# Tuning a Nanobody Against a UspA Domain Protein

The target was a UspA domain-containing protein from Pasteurellales. Its binding site combined a loop rich in proline and glycine with largely hydrophobic helical patches.

Target sequence: MFKKILITADLGHLEDAEKAVKTALEMTQNNPDTVYRVMSVVPPFGSSFVSSFLPKNFDQDVLSEANKALHAFTKKHFPEGAKVQHILAHGPVYEEIIRIAKEKNIDLIIMMAVRDNKEGLSSNTVKVARYSDKPVLILR

Starting nanobody: QLQLVESGGGLVQAGGSLRLSCTASGSGDDMGWFRQGPGKEREFVAVILPGVGIRYYVDSVKGRFTISRDNAKNTLYLQMNSLKSEDTAVYYCAAWSSDPGGPDYWGKGTRVTVSS

Here is the predicted structure of the unmutated complex.
Amino acid sequence: MFKKILITADLGHLEDAEKAVKTALEMTQNNPDTVYRVMSVVPPFGSSFVSSFLPKNFDQDVLSEANKALHAFTKKHFPEGAKVQHILAHGPVYEEIIRIAKEKNIDLIIMMAVRDNKEGLSSNTVKVARYSDKPVLILR
Amino acid sequence: QLQLVESGGGLVQAGGSLRLSCTASGSGDDMGWFRQGPGKEREFVAVILPGVGIRYYVDSVKGRFTISRDNAKNTLYLQMNSLKSEDTAVYYCAAWSSDPGGPDYWGKGTRVTVSS
Repeated sequence: MFKKILITADLGHLEDAEKAVKTALEMTQNNPDTVYRVMSVVPPFGSSFVSSFLPKNFDQDVLSEANKALHAFTKKHFPEGAKVQHILAHGPVYEEIIRIAKEKNIDLIIMMAVRDNKEGLSSNTVKVARYSDKPVLILR
Repeated sequence: QLQLVESGGGLVQAGGSLRLSCTASGSGDDMGWFRQGPGKEREFVAVILPGVGIRYYVDSVKGRFTISRDNAKNTLYLQMNSLKSEDTAVYYCAAWSSDPGGPDYWGKGTRVTVSS
């Protein structure tokens, strides 16, 4: 039985992650010890010329807004009493997911397969499935 | 190969409005507006980060400028209201990958002149 669930939430399409939350809750509803870690990743800006023009506090402001959005999402979609933890990472998306899954000894990773308006699996979803040593559930 | 074409620049009186457009030939990257005033270095104006759903502005334009994107038309917009002479610049559209080491793309720029 899964006790440590990592749910990835794409901040640009948070509504898609609602299904992942509902699925996790249904799979585990008879286990009060389950911990739900809801994770979002803010990707880096490239090592590009463009990033040199960005303000000093840009990364901090973006992370603060992302953290607020993640907390609002979980407050809306998890019942009171659920053990919910928030993880906001900054870095390459699939690498951060795999790193956190190992670091927190996750039992199951739940991801949505397709971003809004795209066919097939996203590159990050494929890479997590390919390189994770934890079970991965990909929802459509 | 992403190509960016800006339009909408022109001469406007202080207090006026302009809407800049930037048509992209490709998709999916972070996009933003930058500007270069006379005798100055290129500076950040506004960015839209679709991967995190955030719009971010330099302090001097907050409340006056609005960045938006129409994904169906692959077009980035900058609505500029309450223009000031200090906003006189060449405005550049840029796009870049969130992946490390990805390429940057820049438009050729569109000139905005704000007269008193």

All structures and binding changes described here were predicted by computation, not observed experimentally. Numbering is sequential along each chain and follows no antibody scheme.

Initially, binder Phe34, Trp96 and Trp106 gathered around target Val50, binder Val52 lay against target Leu11 and Val42, and binder Val47, Leu49, Ile54 and Tyr56 lined the target helix from Phe58 to Glu65. Each variant made swaps in the template, the best nanobody so far.

## 1. Asp30 to Asn, Val52 to Ile, Ser98 to Asn

These swaps yielded a binder predicted to grip about as firmly as the template, which was kept. Binder Asn98 traded packing on target Pro43 for a backbone hydrogen bond with Gly46, while binder Ile52 lost target Leu11 and binder Trp96 lost target Phe45. Gains and losses may have cancelled.

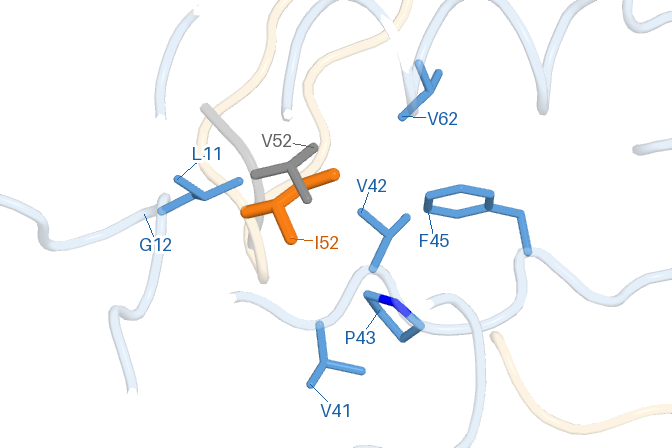
Val52 to Ile, with the old side chain gray, the new one orange, and target residues including Leu11 and Val42 blue. These views use one predicted model apiece and draw its polar contacts as dashes; some don't hold up in repeat predictions, and the text doesn't count them.

## 2. Ser97 to Gly, Pro100 to Ser

When this pair was introduced, the modelled complex was weaker. Both positions only grazed the target, around Gly46, before and after, and binder Asp104 gained target Phe49. The contacts did not explain the decline, though a floppier binder loop might.

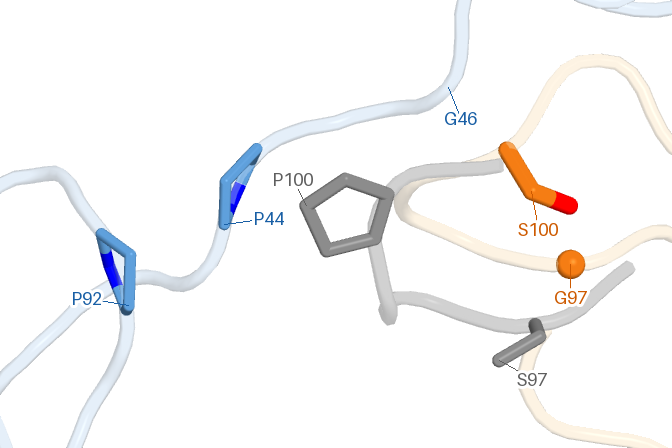
Pro100 to Ser and Ser97 to Gly near target Pro44, Gly46 and Pro92.

## 3. Asp30 to Leu

Predicted target engagement fell sharply with this swap. The aspartate had only brushed target Phe45, yet with leucine the binder could not be placed reliably. This peripheral position may prefer a polar side chain.

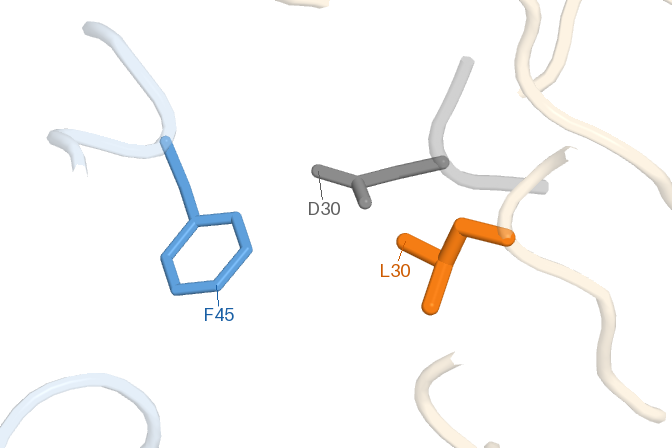
Asp30 to Leu beside target Phe45.

## 4. Trp96 to Ala, Ser98 to Arg, Asp99 to Asn

This variant was predicted to bind less favorably than the template and had no dependable bound structure. Binder Trp96 had covered target Phe45 and Val50, and binder Ser98 had met target Pro43. Removing the large ring plausibly hurt, although no swap was isolated.

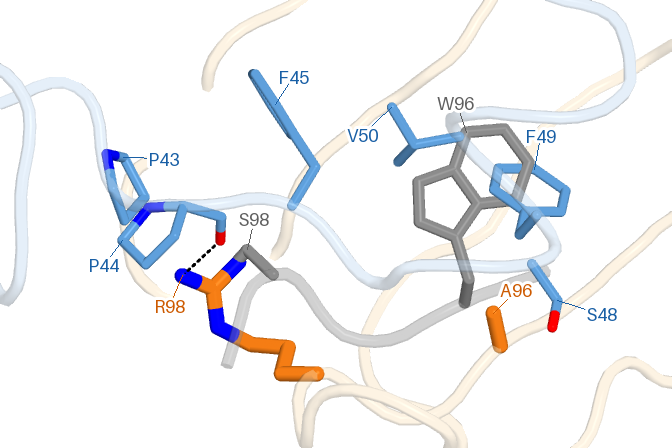
Trp96 to Ala and Ser98 to Arg near target Pro43, Phe45 and Val50.

## 5. Asp30 to Met, Val47 to Lys, Pro100 to Ile

The resulting binder was predicted to grip far less firmly, and its placement was uncertain. Binder Val47 had rested on target Phe58, a hydrophobic setting where lysine's charge would be costly to bury. Another greasy residue at binder position 30 may also have contributed.

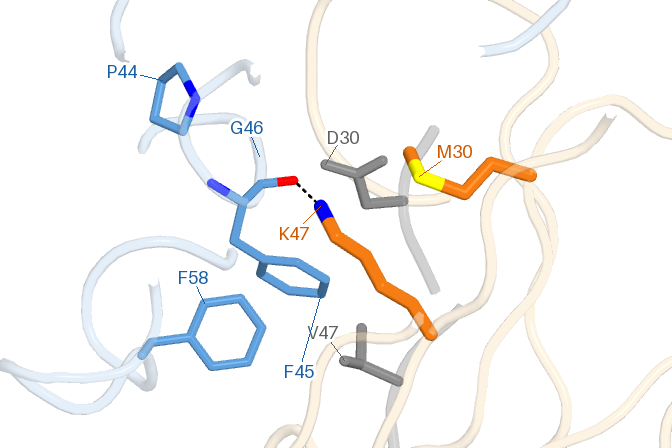
Val47 to Lys and Asp30 to Met with target Phe45 and Phe58.

## 6. Leu49 to Met, Val52 to Tyr, Ser98 to His

With these swaps, the computed complex was weaker. Binder residue 49 shifted from target Val62 to Phe45, while binder His98 kept target Pro43. Binder Tyr52 left target Leu11 and Val42 for Pro43, Val93 and a backbone hydrogen bond with Gly12. The new contacts apparently did not make up for the old.

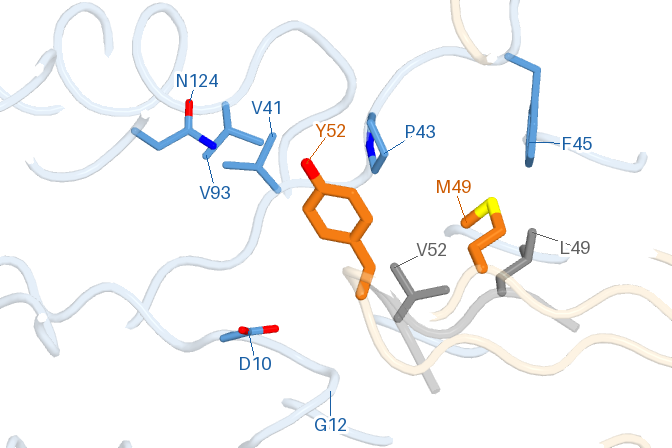
Val52 to Tyr and Leu49 to Met near target Gly12, Pro43, Phe45 and Val93.

## 7. Pro50 to Ile, Val52 to Ile, Gly53 to Asn

Predicted engagement improved, and this variant became the template. Binder Ile52 retained target Leu11 and Val42, binder Ile50 and Asn53 merely skimmed the target around Gly12, and binder Trp96 lost target Phe45. These contacts left the gain unexplained; the three swaps may have reshaped their loop together.

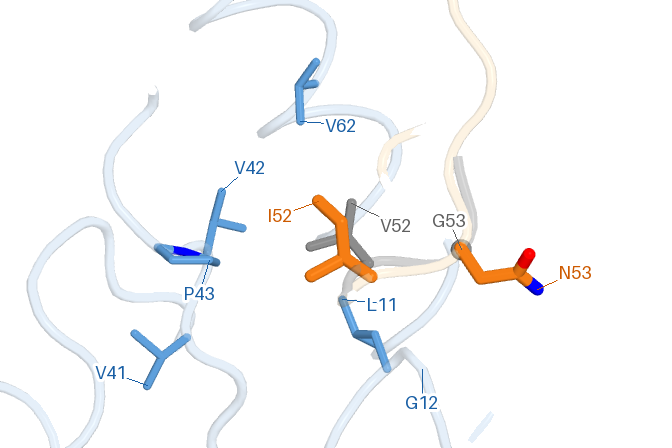
Val52 to Ile and Gly53 to Asn near target Leu11, Gly12 and Val42.

## 8. Leu49 to Met, Ala94 to Met

This variant was computed to bind less favorably than the new template. Binder residue 49 kept target Phe45, Phe58 and Val62, and binder residue 94 kept target Val50. However, binder Phe34, Ile54 and Asp104 lost target Val50, Glu65 and Ser48, respectively, suggesting that the longer side chains disturbed the surrounding fit.

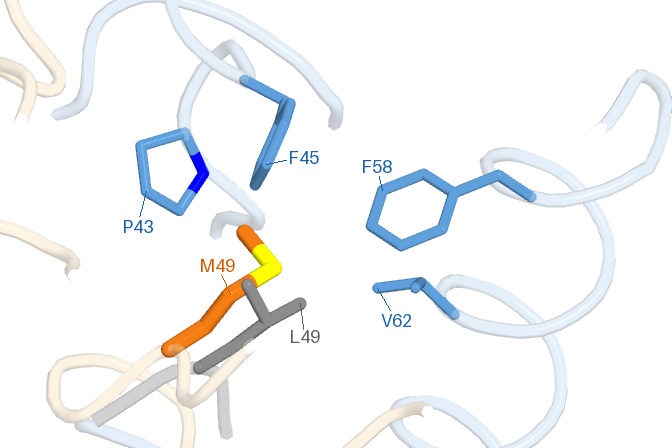
Leu49 to Met among target Phe45, Phe58 and Val62.

## 9. Leu49 to Ile, Ile52 to Pro, Ala94 to Thr

These swaps gave a binder expected to hold the target far less firmly. Binder Ile49 lost target Phe58, binder Pro52 lost target Val42, and binder Thr94 scarcely reached target Val50. Altered branching and a constrained backbone probably spoiled the hydrophobic packing in several places.

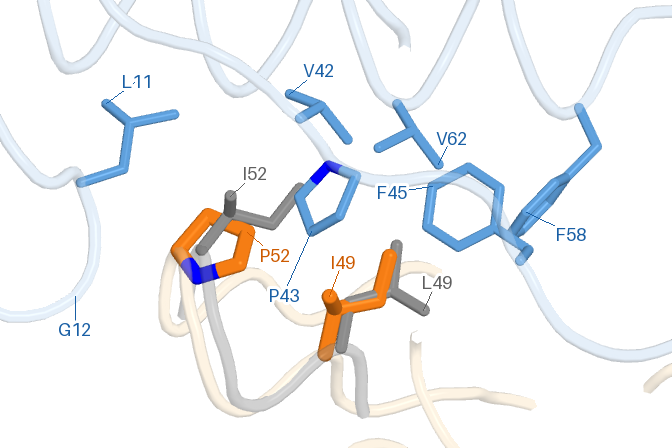
Ile52 to Pro and Leu49 to Ile with target Leu11, Val42, Phe45 and Phe58.

## 10. Leu49 to Ser, Ser97 to Gly

Once these were introduced, the modelled complex was much weaker, with no trustworthy arrangement. Binder Leu49 had bridged target Phe45, Phe58 and Val62, a patch that small, polar serine would be unlikely to fill. The glycine could have shared the blame.

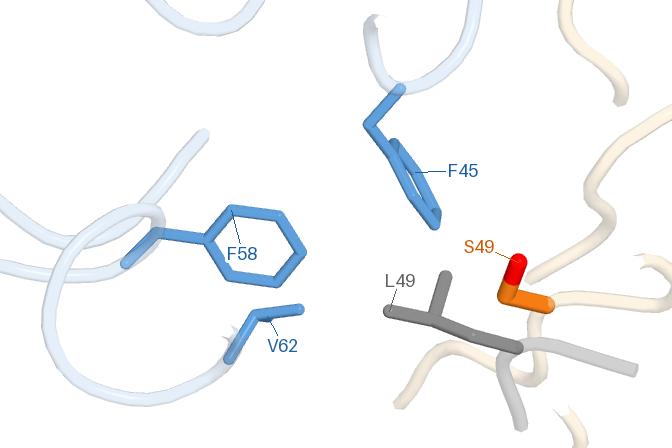
Leu49 to Ser facing target Phe45, Phe58 and Val62.

## 11. Asp30 to Asn

This swap improved computed engagement and was carried forward. Whereas the aspartate had made no lasting contact, binder Asn30 lightly touched target Phe45, whose backbone gained a hydrogen bond from binder Trp96. Shedding the charge while staying polar may have suited this aromatic neighborhood.

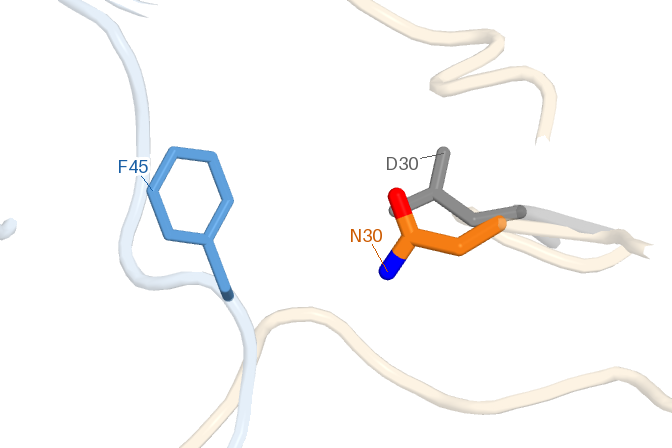
Asp30 to Asn beside target Phe45.

## 12. Asn30 to Asp, Ile52 to Tyr, Ile54 to Val

This variant's predicted binding was less favorable than the template's. Binder Asp30 lost touch with target Phe45, and binder Trp96 exchanged its hydrogen bond there for packing. Binder Tyr52 gained target Pro43 and Val62 but abandoned Leu11, while the shorter binder Val54 lost target Val62 and Ala66. Any of the three could have contributed.

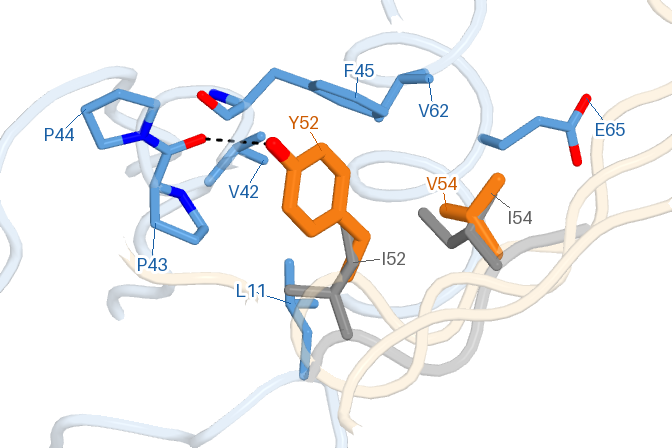
Ile52 to Tyr and Ile54 to Val near target Leu11, Pro43, Val62 and Glu65.

## 13. Trp96 to Phe, Ser97 to Gly, Pro100 to Gly

This binder was predicted to grip about as firmly, so the template stayed. Binder Phe96 kept target Val50 and packed against Phe45 instead of hydrogen bonding to it, while both new glycines remained peripheral. A smaller aromatic ring seemed adequate in this combination.

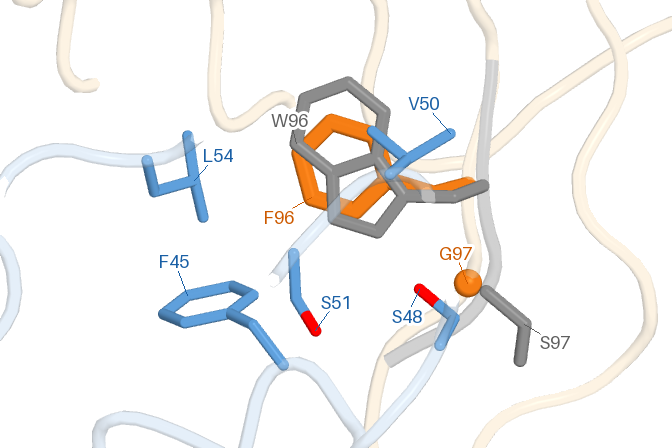
Trp96 to Phe and Ser97 to Gly near target Phe45 and Val50.

## 14. Tyr56 to Met, Ser98 to Asn

When this pair was introduced, the modelled complex was tighter, and the variant became the template. Binder Met56 gave up a hydrogen bond to target Asp61 but extended its packing from Phe58 and Asp61 to Val62 and Glu65, perhaps because its flexible chain could follow the helix. Binder Asn98 kept the backbone bond to target Gly46, replacing Pro43 packing and a Pro44 hydrogen bond with packing against Pro44 and Phe45. Neither swap could be credited alone.

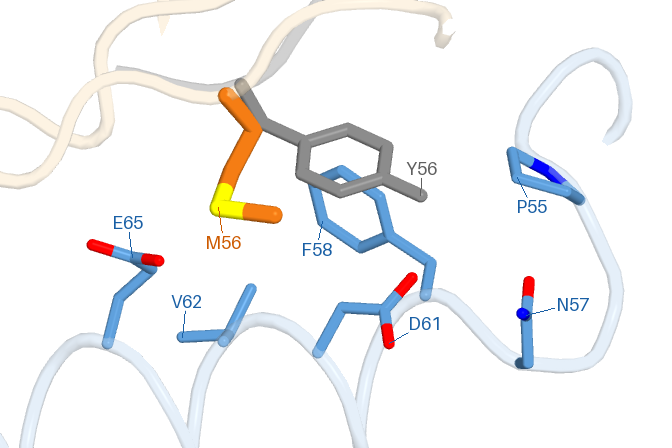
Tyr56 to Met along target Phe58, Asp61, Val62 and Glu65.

## 15. Ile54 to Leu, Asn98 to Ile

Predicted engagement was reduced. Binder Leu54 preserved contact with target Glu65 and Ala66, but binder Ile98 only grazed the target loop and lost the Gly46 hydrogen bond. Because that bond joined two backbones, the branched side chain may have acted by displacing the binder's loop.

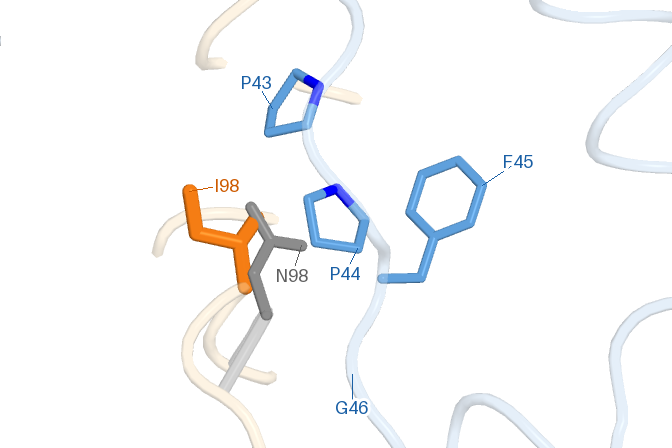
Asn98 to Ile beside target Pro43, Pro44, Phe45 and Gly46.

## 16. Ile52 to Thr, Asn98 to Asp, Pro100 to Leu

This variant was predicted to bind far less favorably and found no convincing position. Binder Ile52 had nestled against target Leu11, Val42 and Phe45, and binder Asn98 against target Pro44 and Phe45. Bringing a hydroxyl and a charge to these nonpolar surfaces was plausibly costly, though the leucine's role remained unknown.

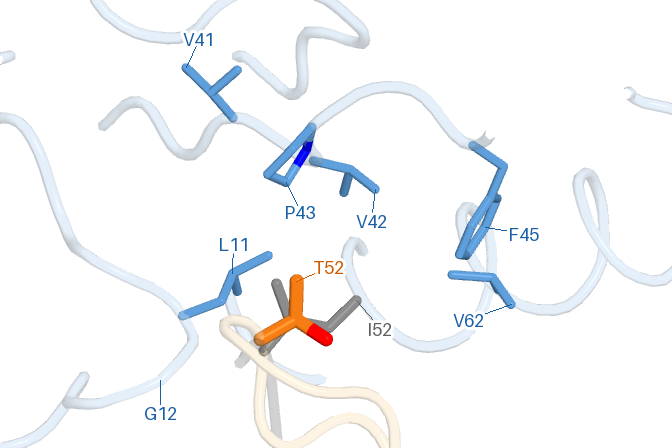
Ile52 to Thr among target Leu11, Val42 and Phe45.

## The final design

Variant 14 ranked best overall: QLQLVESGGGLVQAGGSLRLSCTASGSGDNMGWFRQGPGKEREFVAVILIGINIRMYVDSVKGRFTISRDNAKNTLYLQMNSLKSEDTAVYYCAAWSNDPGGPDYWGKGTRVTVSS

It carried six new residues: Asn30, Ile50, Ile52, Asn53, Met56 and Asn98. Its predicted binding was far better than that of the starting nanobody, with moderate confidence in the modelled interface.

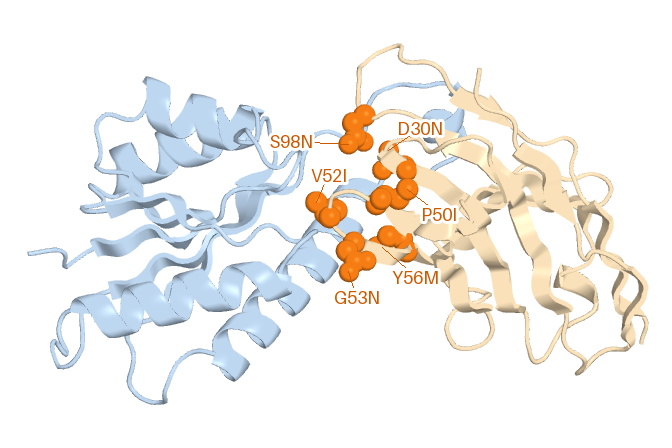
The final complex, with the target pale blue, the binder pale orange and side chains differing from the start as orange spheres.

## What this target wants from a binder

The predictions favored well-fitted hydrophobic side chains. Binder Val47, Leu49, Ile54 and Met56 covered the target helix from Phe58 to Ala66, and binder Ile52 met target Leu11, Val42 and Phe45. Binder aromatics Phe34, Trp96 and Trp106, with small Ala94, surrounded target Val50.

Among polar residues, they favored neutral asparagine at binder position 30 and, alongside Met56, at 98, where the backbone bonded to target Gly46. Binder Asp104, never varied, bonded to the backbone of target Phe49 and Val50.

They disfavored greasy residues at binder position 30, replacements for Leu49, tyrosine, proline or threonine at 52, larger residues at 94, loss of the ring at 96, and charges at 47 or 98. Most of these came from combined swaps, so their individual costs remained uncertain.